# Editing a minibinder against the CpxR response regulatory domain

The target is the response regulatory domain of Escherichia coli CpxR, a transcriptional regulator of the envelope stress response. Its site combines a helical face of leucines and methionine, edged by acidic residues, with a neighbouring proline-containing loop.

Target sequence: KILLVDDDRELTSLLKELLEMEGFNVIVAHDGEQALDLLDDSIDLLLLDVMMPKKNGIDTLKALRQTHQTPVIMLTARGSELDRVLGLELGADDYLPKPFNDRELVARIRAIL

Starting binder: MPIDYRKYSRREQRRIYRDEKRKYQLMVRMFKRMIKKADGGDKAYYRREFRKYMRDYRAWERWVKSQ

This is the structural model for those sequences.
Amino acid sequence: KILLVDDDRELTSLLKELLEMEGFNVIVAHDGEQALDLLDDSIDLLLLDVMMPKKNGIDTLKALRQTHQTPVIMLTARGSELDRVLGLELGADDYLPKPFNDRELVARIRAIL
Amino acid sequence: MPIDYRKYSRREQRRIYRDEKRKYQLMVRMFKRMIKKADGGDKAYYRREFRKYMRDYRAWERWVKSQ
């Protein structure tokens, strides 16, 4: 079960359908607060967008690492090396700069699971 | 990675083709969305990656037609 965290409702809808076609069970959170509410032992992996309003992905990662060790792939909105370094230092398992294709994403998911 | 369609029945081949095409179509829409949201130099980079993806898609379509 994958928790997809991204505020872009159009992008999350498309990505959810694509991942479901690959056989994954996907639920969606549109901000960091919703993500923390939905996170439980049933979630095997988070896909976490860095650039969200209210509580960005880095802050969300910090918060969830206080209570959970669920694997996280950061989706970087900018492809910035600084954002990637900060994410990995804060406990992300991998990162994927936008734009990514389905093969890259699925390969990284399968490598962690 | 290309699926070896010869292992499957004709009915399953058609389903696999339909599913692969849908995945390509979804990714095309995702690329367009990401490009629309991107700024300046990121837009040029995203367009370059989209062109690479489209080359793969067209190659896949040609391969399917040759089967």

The binder has 67 residues and two helices. Helix 1 lies along target Leu11, Leu14, Leu18 and Met21, and both helices meet the target loop around Pro99.

All structures and effects here come from computational prediction, and none has been confirmed by experiment. Each candidate is compared with its parent, the best design up to that point. Edited positions always belong to the binder.

## Methionine 1 to glutamine, methionine 27 to lysine, methionine 34 to phenylalanine

Met1 grazes target Arg103. In helix 1, Met27 rests against target Leu18, Asn101 and Asp102, and Met34 against target Lys98 and Pro99. Predicted affinity is essentially unchanged, so the parent stays.

Lys27 forms a salt bridge with target Asp102 and a hydrogen bond to the Phe100 backbone, but leaves Leu18. Phe34 additionally reaches target Leu11 and Phe100. Gains and losses may cancel.

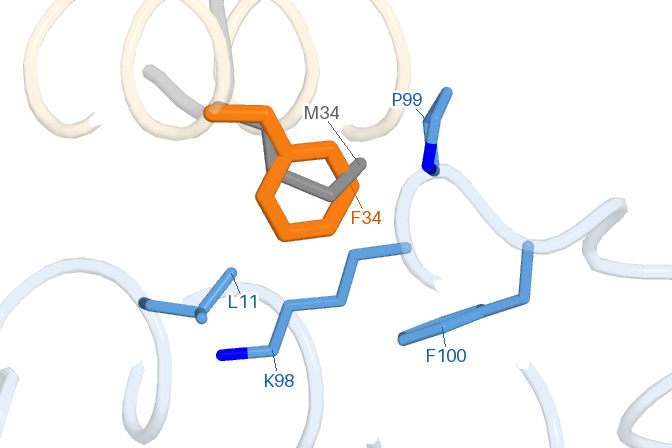
Methionine 34 to phenylalanine beside target Leu11, Lys98, Pro99 and Phe100, with the old side chain gray, the new one orange and target residues blue. Dashes in these pictures mark polar contacts in a single prediction; the description keeps to bonds found in a majority of the models.

## Aspartate 19 to valine, arginine 29 to phenylalanine, tyrosine 45 to phenylalanine

Asp19 and Arg29 in helix 1 touch target Met21 and Leu14 respectively, while Tyr45 in helix 2 meets target Pro99. The candidate is predicted to bind worse and is dropped.

Val19 keeps its contact, but Phe29 only brushes target Leu14 and Phe45 shifts to target Arg78. Binder Met27, Met30 and Met34 also lose some packing, suggesting a looser hydrophobic centre.

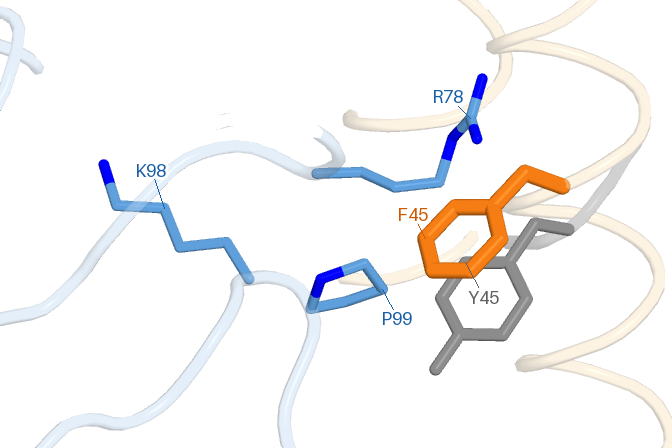
Tyrosine 45 to phenylalanine, with target Arg78, Lys98 and Pro99.

## Methionine 1 to tyrosine, tyrosine 24 to aspartate, lysine 37 to tyrosine

Target Arg103 has a faint contact with binder Met1 and a hydrogen bond with binder Tyr24. Further along helix 1, Lys37 forms a salt bridge with target Asp8. Predicted affinity decreases sharply, and the parent is kept.

The binder can no longer be placed reliably on the target. Losing polar anchors on opposite sides of the site is a plausible cause.

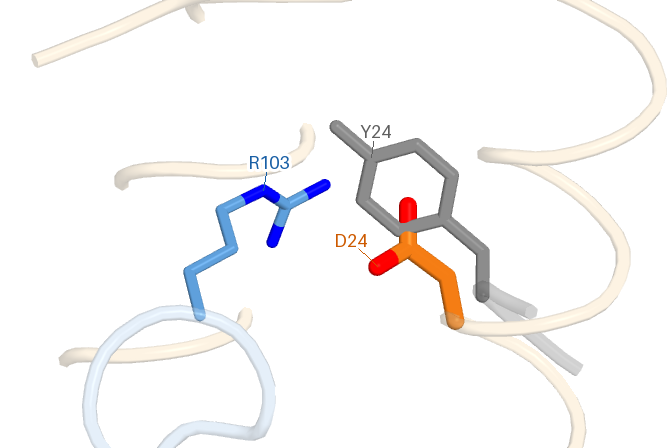
Tyrosine 24 to aspartate, with target Arg103.

## Proline 2 to aspartate, methionine 34 to tryptophan, tyrosine 57 to phenylalanine

Of these, only Met34 consistently touches the target, at Lys98 and Pro99. This candidate is predicted to bind better and becomes the parent.

Trp34 spans target Leu11, Lys98, Pro99 and Phe100, while Asp2 skims target Arg103 and Phe57 stays off the interface. The broad indole ring probably fills the space between target helix and loop. Phenylalanine reaches the same residues without a gain, however, and neither edit is tested alone.

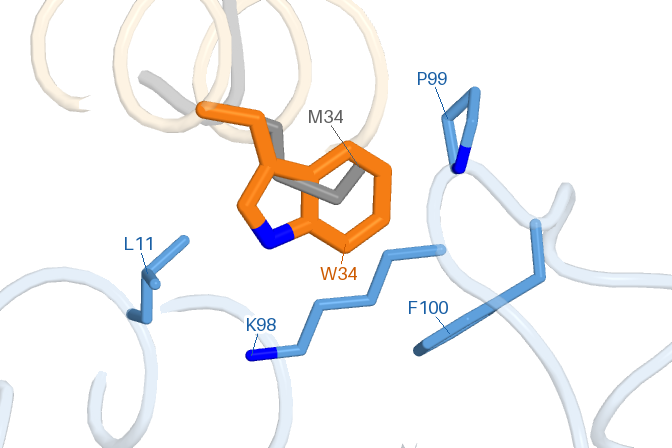
Methionine 34 to tryptophan, with target Leu11, Lys98, Pro99 and Phe100.

## Aspartate 2 to proline, arginine 22 to lysine, glutamine 25 to lysine

Asp2 lightly touches target Arg103. In helix 1, Arg22 pairs with target Glu17 and leans on Met21, while binder Gln25 has no lasting contact. The candidate scores level with the parent, which stays.

Lys22 reproduces arginine's contacts, so either long, positive side chain appears to serve.

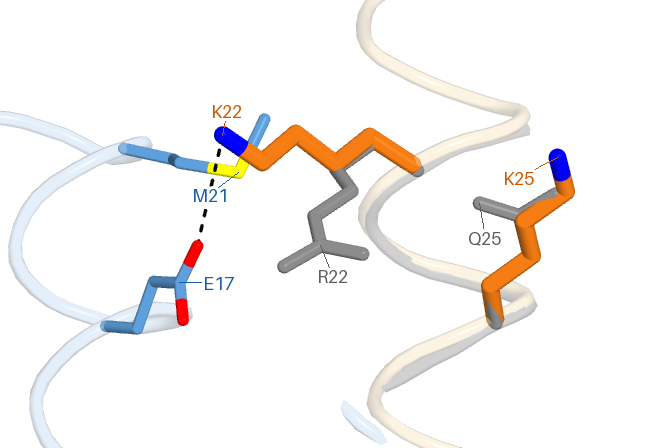
Arginine 22 to lysine and glutamine 25 to lysine, with target Glu17 and Met21.

## Glutamate 12 to threonine, aspartate 39 to lysine, methionine 54 to lysine

These residues sit in helix 1, the connecting loop and helix 2, and none engages the target steadily. Predicted affinity increases slightly, and all three edits are carried forward.

The new side chains also stay off the interface, so contacts do not explain the gain. A more positive binder may suit the acidic site.

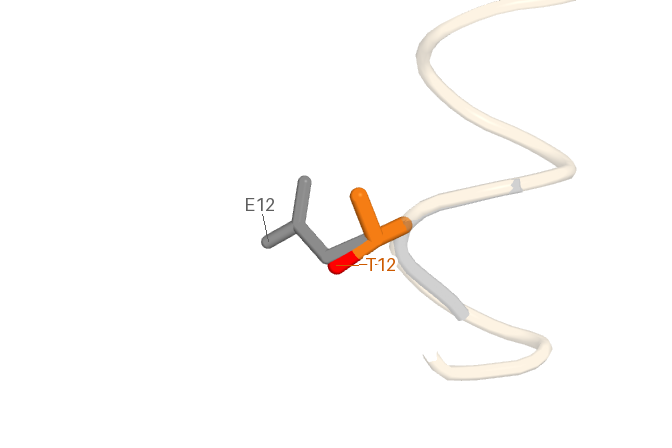
Glutamate 12 to threonine, with no target residue near enough to draw.

## Arginine 22 to lysine, glutamate 49 to arginine, tryptophan 63 to serine, valine 64 to methionine

Arg22 meets target Glu17 and Met21. In helix 2, Glu49 lies against target Pro99, whereas binder Trp63 and Val64 lack stable target contacts. The candidate scores slightly below the parent and is set aside.

Lys22 keeps the same partners, and Arg49 adds a hydrogen bond to the target Pro99 backbone. Binder Asp19 slips off target Met21, but the cause of the decline is unclear.

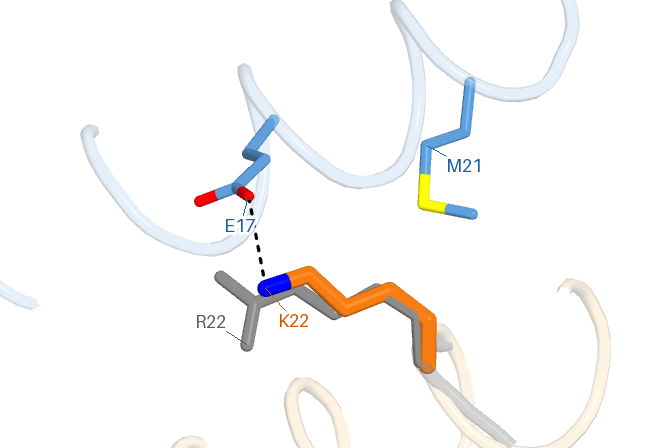
Arginine 22 to lysine, with target Glu17 and Met21.

## Aspartate 2 to glutamate, methionine 30 to isoleucine, valine 64 to alanine

Met30, in helix 1, sits among target Leu11, Leu14 and Leu15. Binder Asp2 and Val64 have no regular target partners in this parent. Predicted binding hardly moves, and the edits are not kept.

Ile30 covers the same leucines, suggesting that the patch accepts another aliphatic shape. Glu2 gains a salt bridge with target Arg103, without evident benefit.

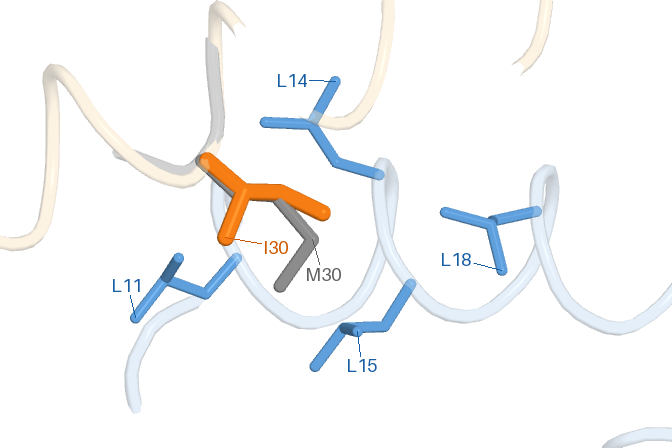
Methionine 30 to isoleucine, with target Leu11, Leu14, Leu15 and Leu18.

## Aspartate 19 to serine, lysine 21 to tyrosine, alanine 38 to valine

Asp19 rests on target Met21. Binder Lys21 in helix 1 and Ala38 in the loop lie outside the interface. With predicted affinity about the same, the parent remains.

The shorter Ser19 scarcely reaches target Met21, so that contact seems to matter little.

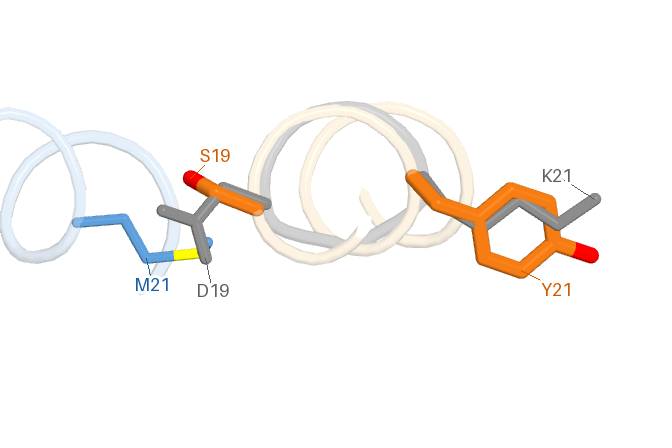
Aspartate 19 to serine and lysine 21 to tyrosine, with target Met21.

## Aspartate 19 to serine, arginine 22 to lysine, alanine 59 to arginine

Asp19 and Arg22 share target Met21, and the arginine also pairs with target Glu17. Ala59 in helix 2 has no steady partner. The candidate scores on a par with the parent and is not adopted.

Lys22 preserves the salt bridge, Ser19 again makes only glancing contact, and Arg59 adds charge without engaging the target.

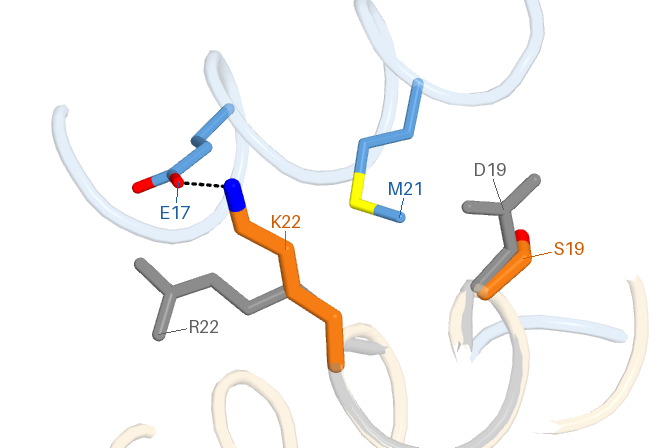
Arginine 22 to lysine and aspartate 19 to serine, with target Glu17 and Met21.

## Aspartate 19 to arginine, arginine 22 to lysine, glutamine 25 to lysine, lysine 65 to arginine

Asp19 touches target Met21, and Arg22 touches target Glu17 and Met21. Binder Gln25 and Lys65 are off the interface. No clear change in predicted affinity follows, so the parent stands.

Arg19 trades its packing for a salt bridge with target Glu22, and Lys22 retains arginine's contacts. Water may compete with the new pair at this edge. Extra positive charge evidently does not always help.

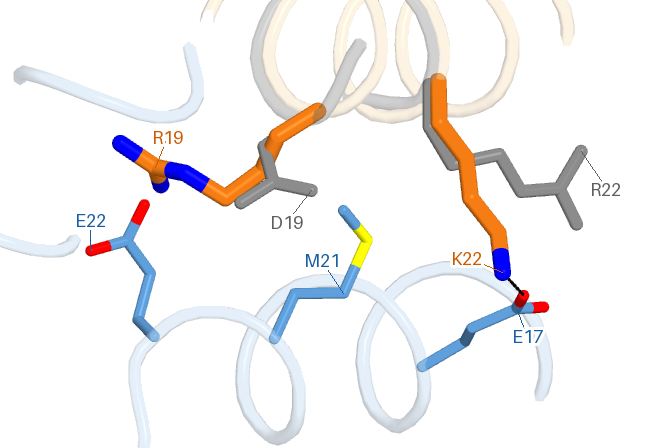
Arginine 22 to lysine and aspartate 19 to arginine, with target Glu17, Met21 and Glu22.

## Tyrosine 8 to phenylalanine, arginine 22 to lysine, alanine 38 to valine, glutamate 49 to arginine

Loop residues Tyr8 and Ala38 make no persistent target contact. Arg22 meets target Glu17 and Met21, and binder Glu49 meets target Pro99. The candidate scores slightly above the parent and replaces it.

Arg49 keeps the packing and donates a hydrogen bond to the target Pro99 backbone, which glutamate cannot do. Lys22 stays on target Met21 but loses the salt bridge. Both edits also occur in a slightly worse candidate, so neither can be credited alone.

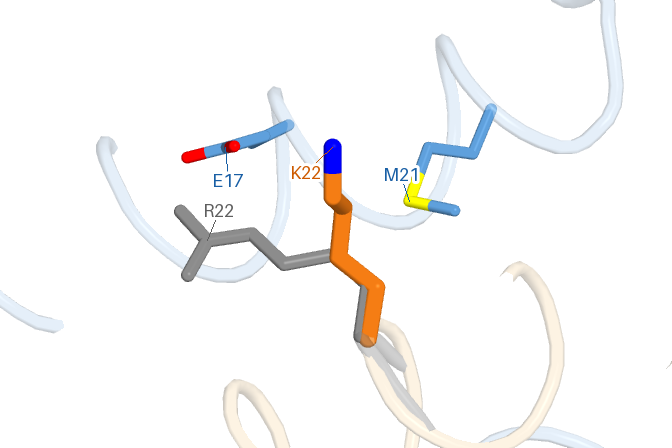
Arginine 22 to lysine, with target Glu17 and Met21.

## Lysine 22 to alanine, arginine 49 to tyrosine, tyrosine 53 to asparagine

Lys22 touches target Met21, and Arg49 holds target Pro99. Tyr53, in helix 2, lies on target Asn101 and hydrogen-bonds to Asp102. Predicted affinity decreases, and the edits are discarded.

Ala22 still reaches target Met21. Tyr49 contacts target Pro99 and Phe100, with hydrogen bonds to Glu104 and the Asn101 backbone. Asn53 bonds to target Asn101 but gives up the ring packing and the link to Asp102. Those losses may outweigh the new contacts.

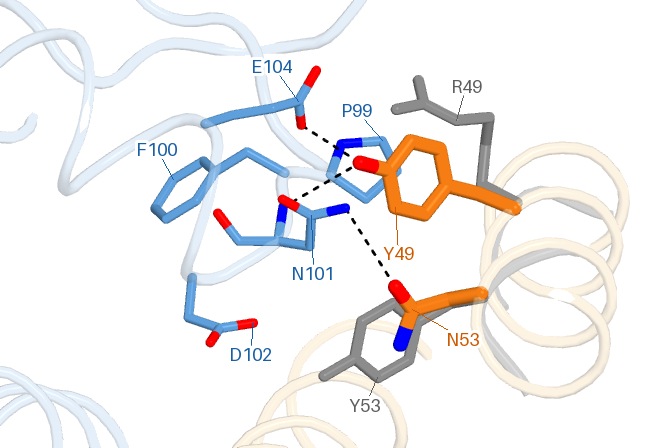
Arginine 49 to tyrosine and tyrosine 53 to asparagine, with target Pro99 through Asp102 and Glu104.

## Aspartate 19 to arginine, lysine 39 to proline, arginine 49 to glutamate

Asp19 now only grazes target Met21, loop residue Lys39 has no target partner, and Arg49 bonds to target Pro99. The candidate is predicted to bind about as well as the parent, which is retained.

Arg19 again pairs with target Glu22. Glu49 stays against target Pro99 without the hydrogen bond, suggesting that this bond is minor or its loss is offset.

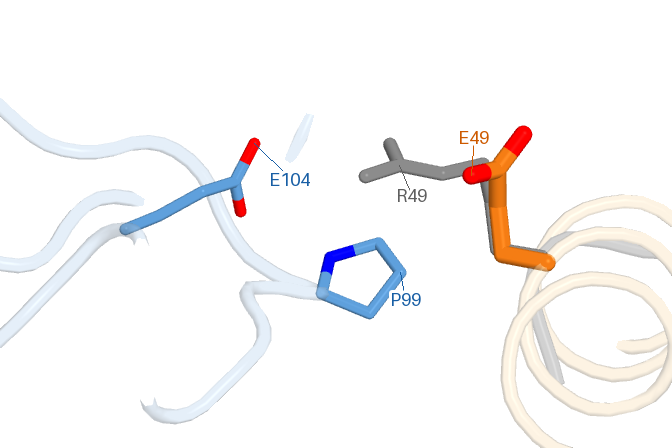
Arginine 49 to glutamate, with target Pro99 and Glu104.

## Methionine 27 to tyrosine, tryptophan 34 to tyrosine, tyrosine 46 to leucine, arginine 49 to tyrosine

Met27 contacts target Leu18, Asn101 and Asp102. Binder Trp34, Tyr46 and Arg49 surround target Pro99, with the two aromatics also touching target Lys98. The candidate scores far below the parent and is rejected.

No dependable binding arrangement emerges. Reshaping so many central side chains probably spoils the fit around the target loop, though no single edit can be blamed.

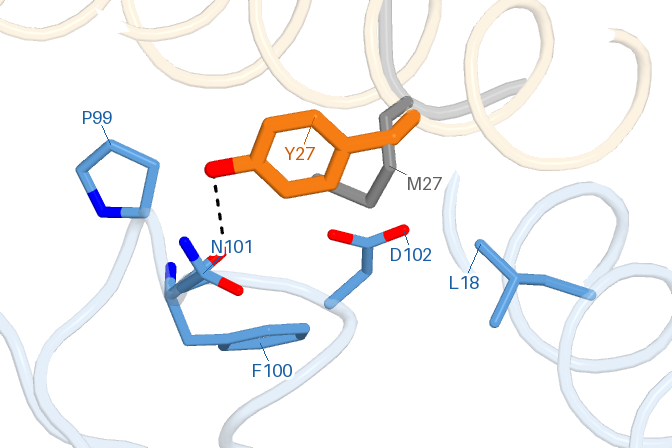
Methionine 27 to tyrosine, with target Leu18 and Pro99 through Asp102.

## The resulting design and what the predictions favor

The best design is the candidate that introduces Phe8, Lys22, Val38 and Arg49. It inherits Asp2, Trp34 and Phe57, along with Thr12, Lys39 and Lys54. It is predicted to bind far better than the start, with moderate confidence in the modelled interface.

Final binder: MDIDYRKFSRRTQRRIYRDEKKKYQLMVRMFKRWIKKVKGGDKAYYRRRFRKYKRDFRAWERWVKSQ

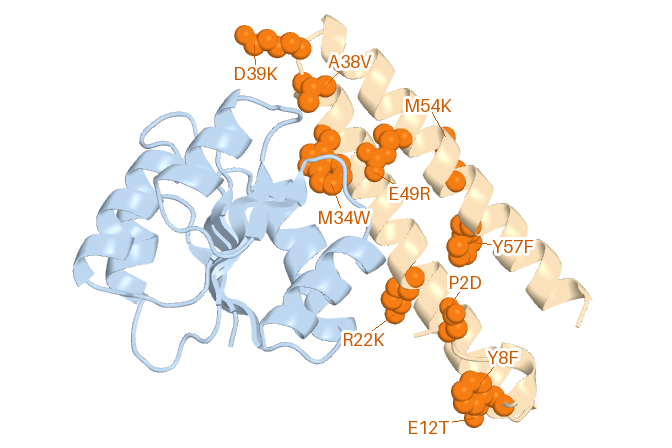
The final complex, with the target pale blue, the binder pale orange and side chains that differ from the start as orange spheres.

The predictions favor a hydrophobic centre, with aliphatic side chains at binder positions 26, 27 and 30 covering the target's leucines. Tryptophan at 34, part of the clearest gain, links that patch to the target loop. Binder Phe31, Tyr45 and Tyr46 provide rings around target Pro99, and binder Tyr53 offers both packing and a hydrogen bond beside it.

At the rim, the favored design has complementary charges: binder Lys23, Arg33 and Lys37 face target acids, and binder Asp42 faces target Arg78. Binder positions 19, 22 and 49 tolerate some variation, and extra peripheral salt bridges bring little predicted benefit.

Although the edits are only tested in groups, the predictions argue against removing polar anchors such as binder Lys37, shrinking Tyr53, loosening the packing on the target's leucines, or replacing several central residues at once.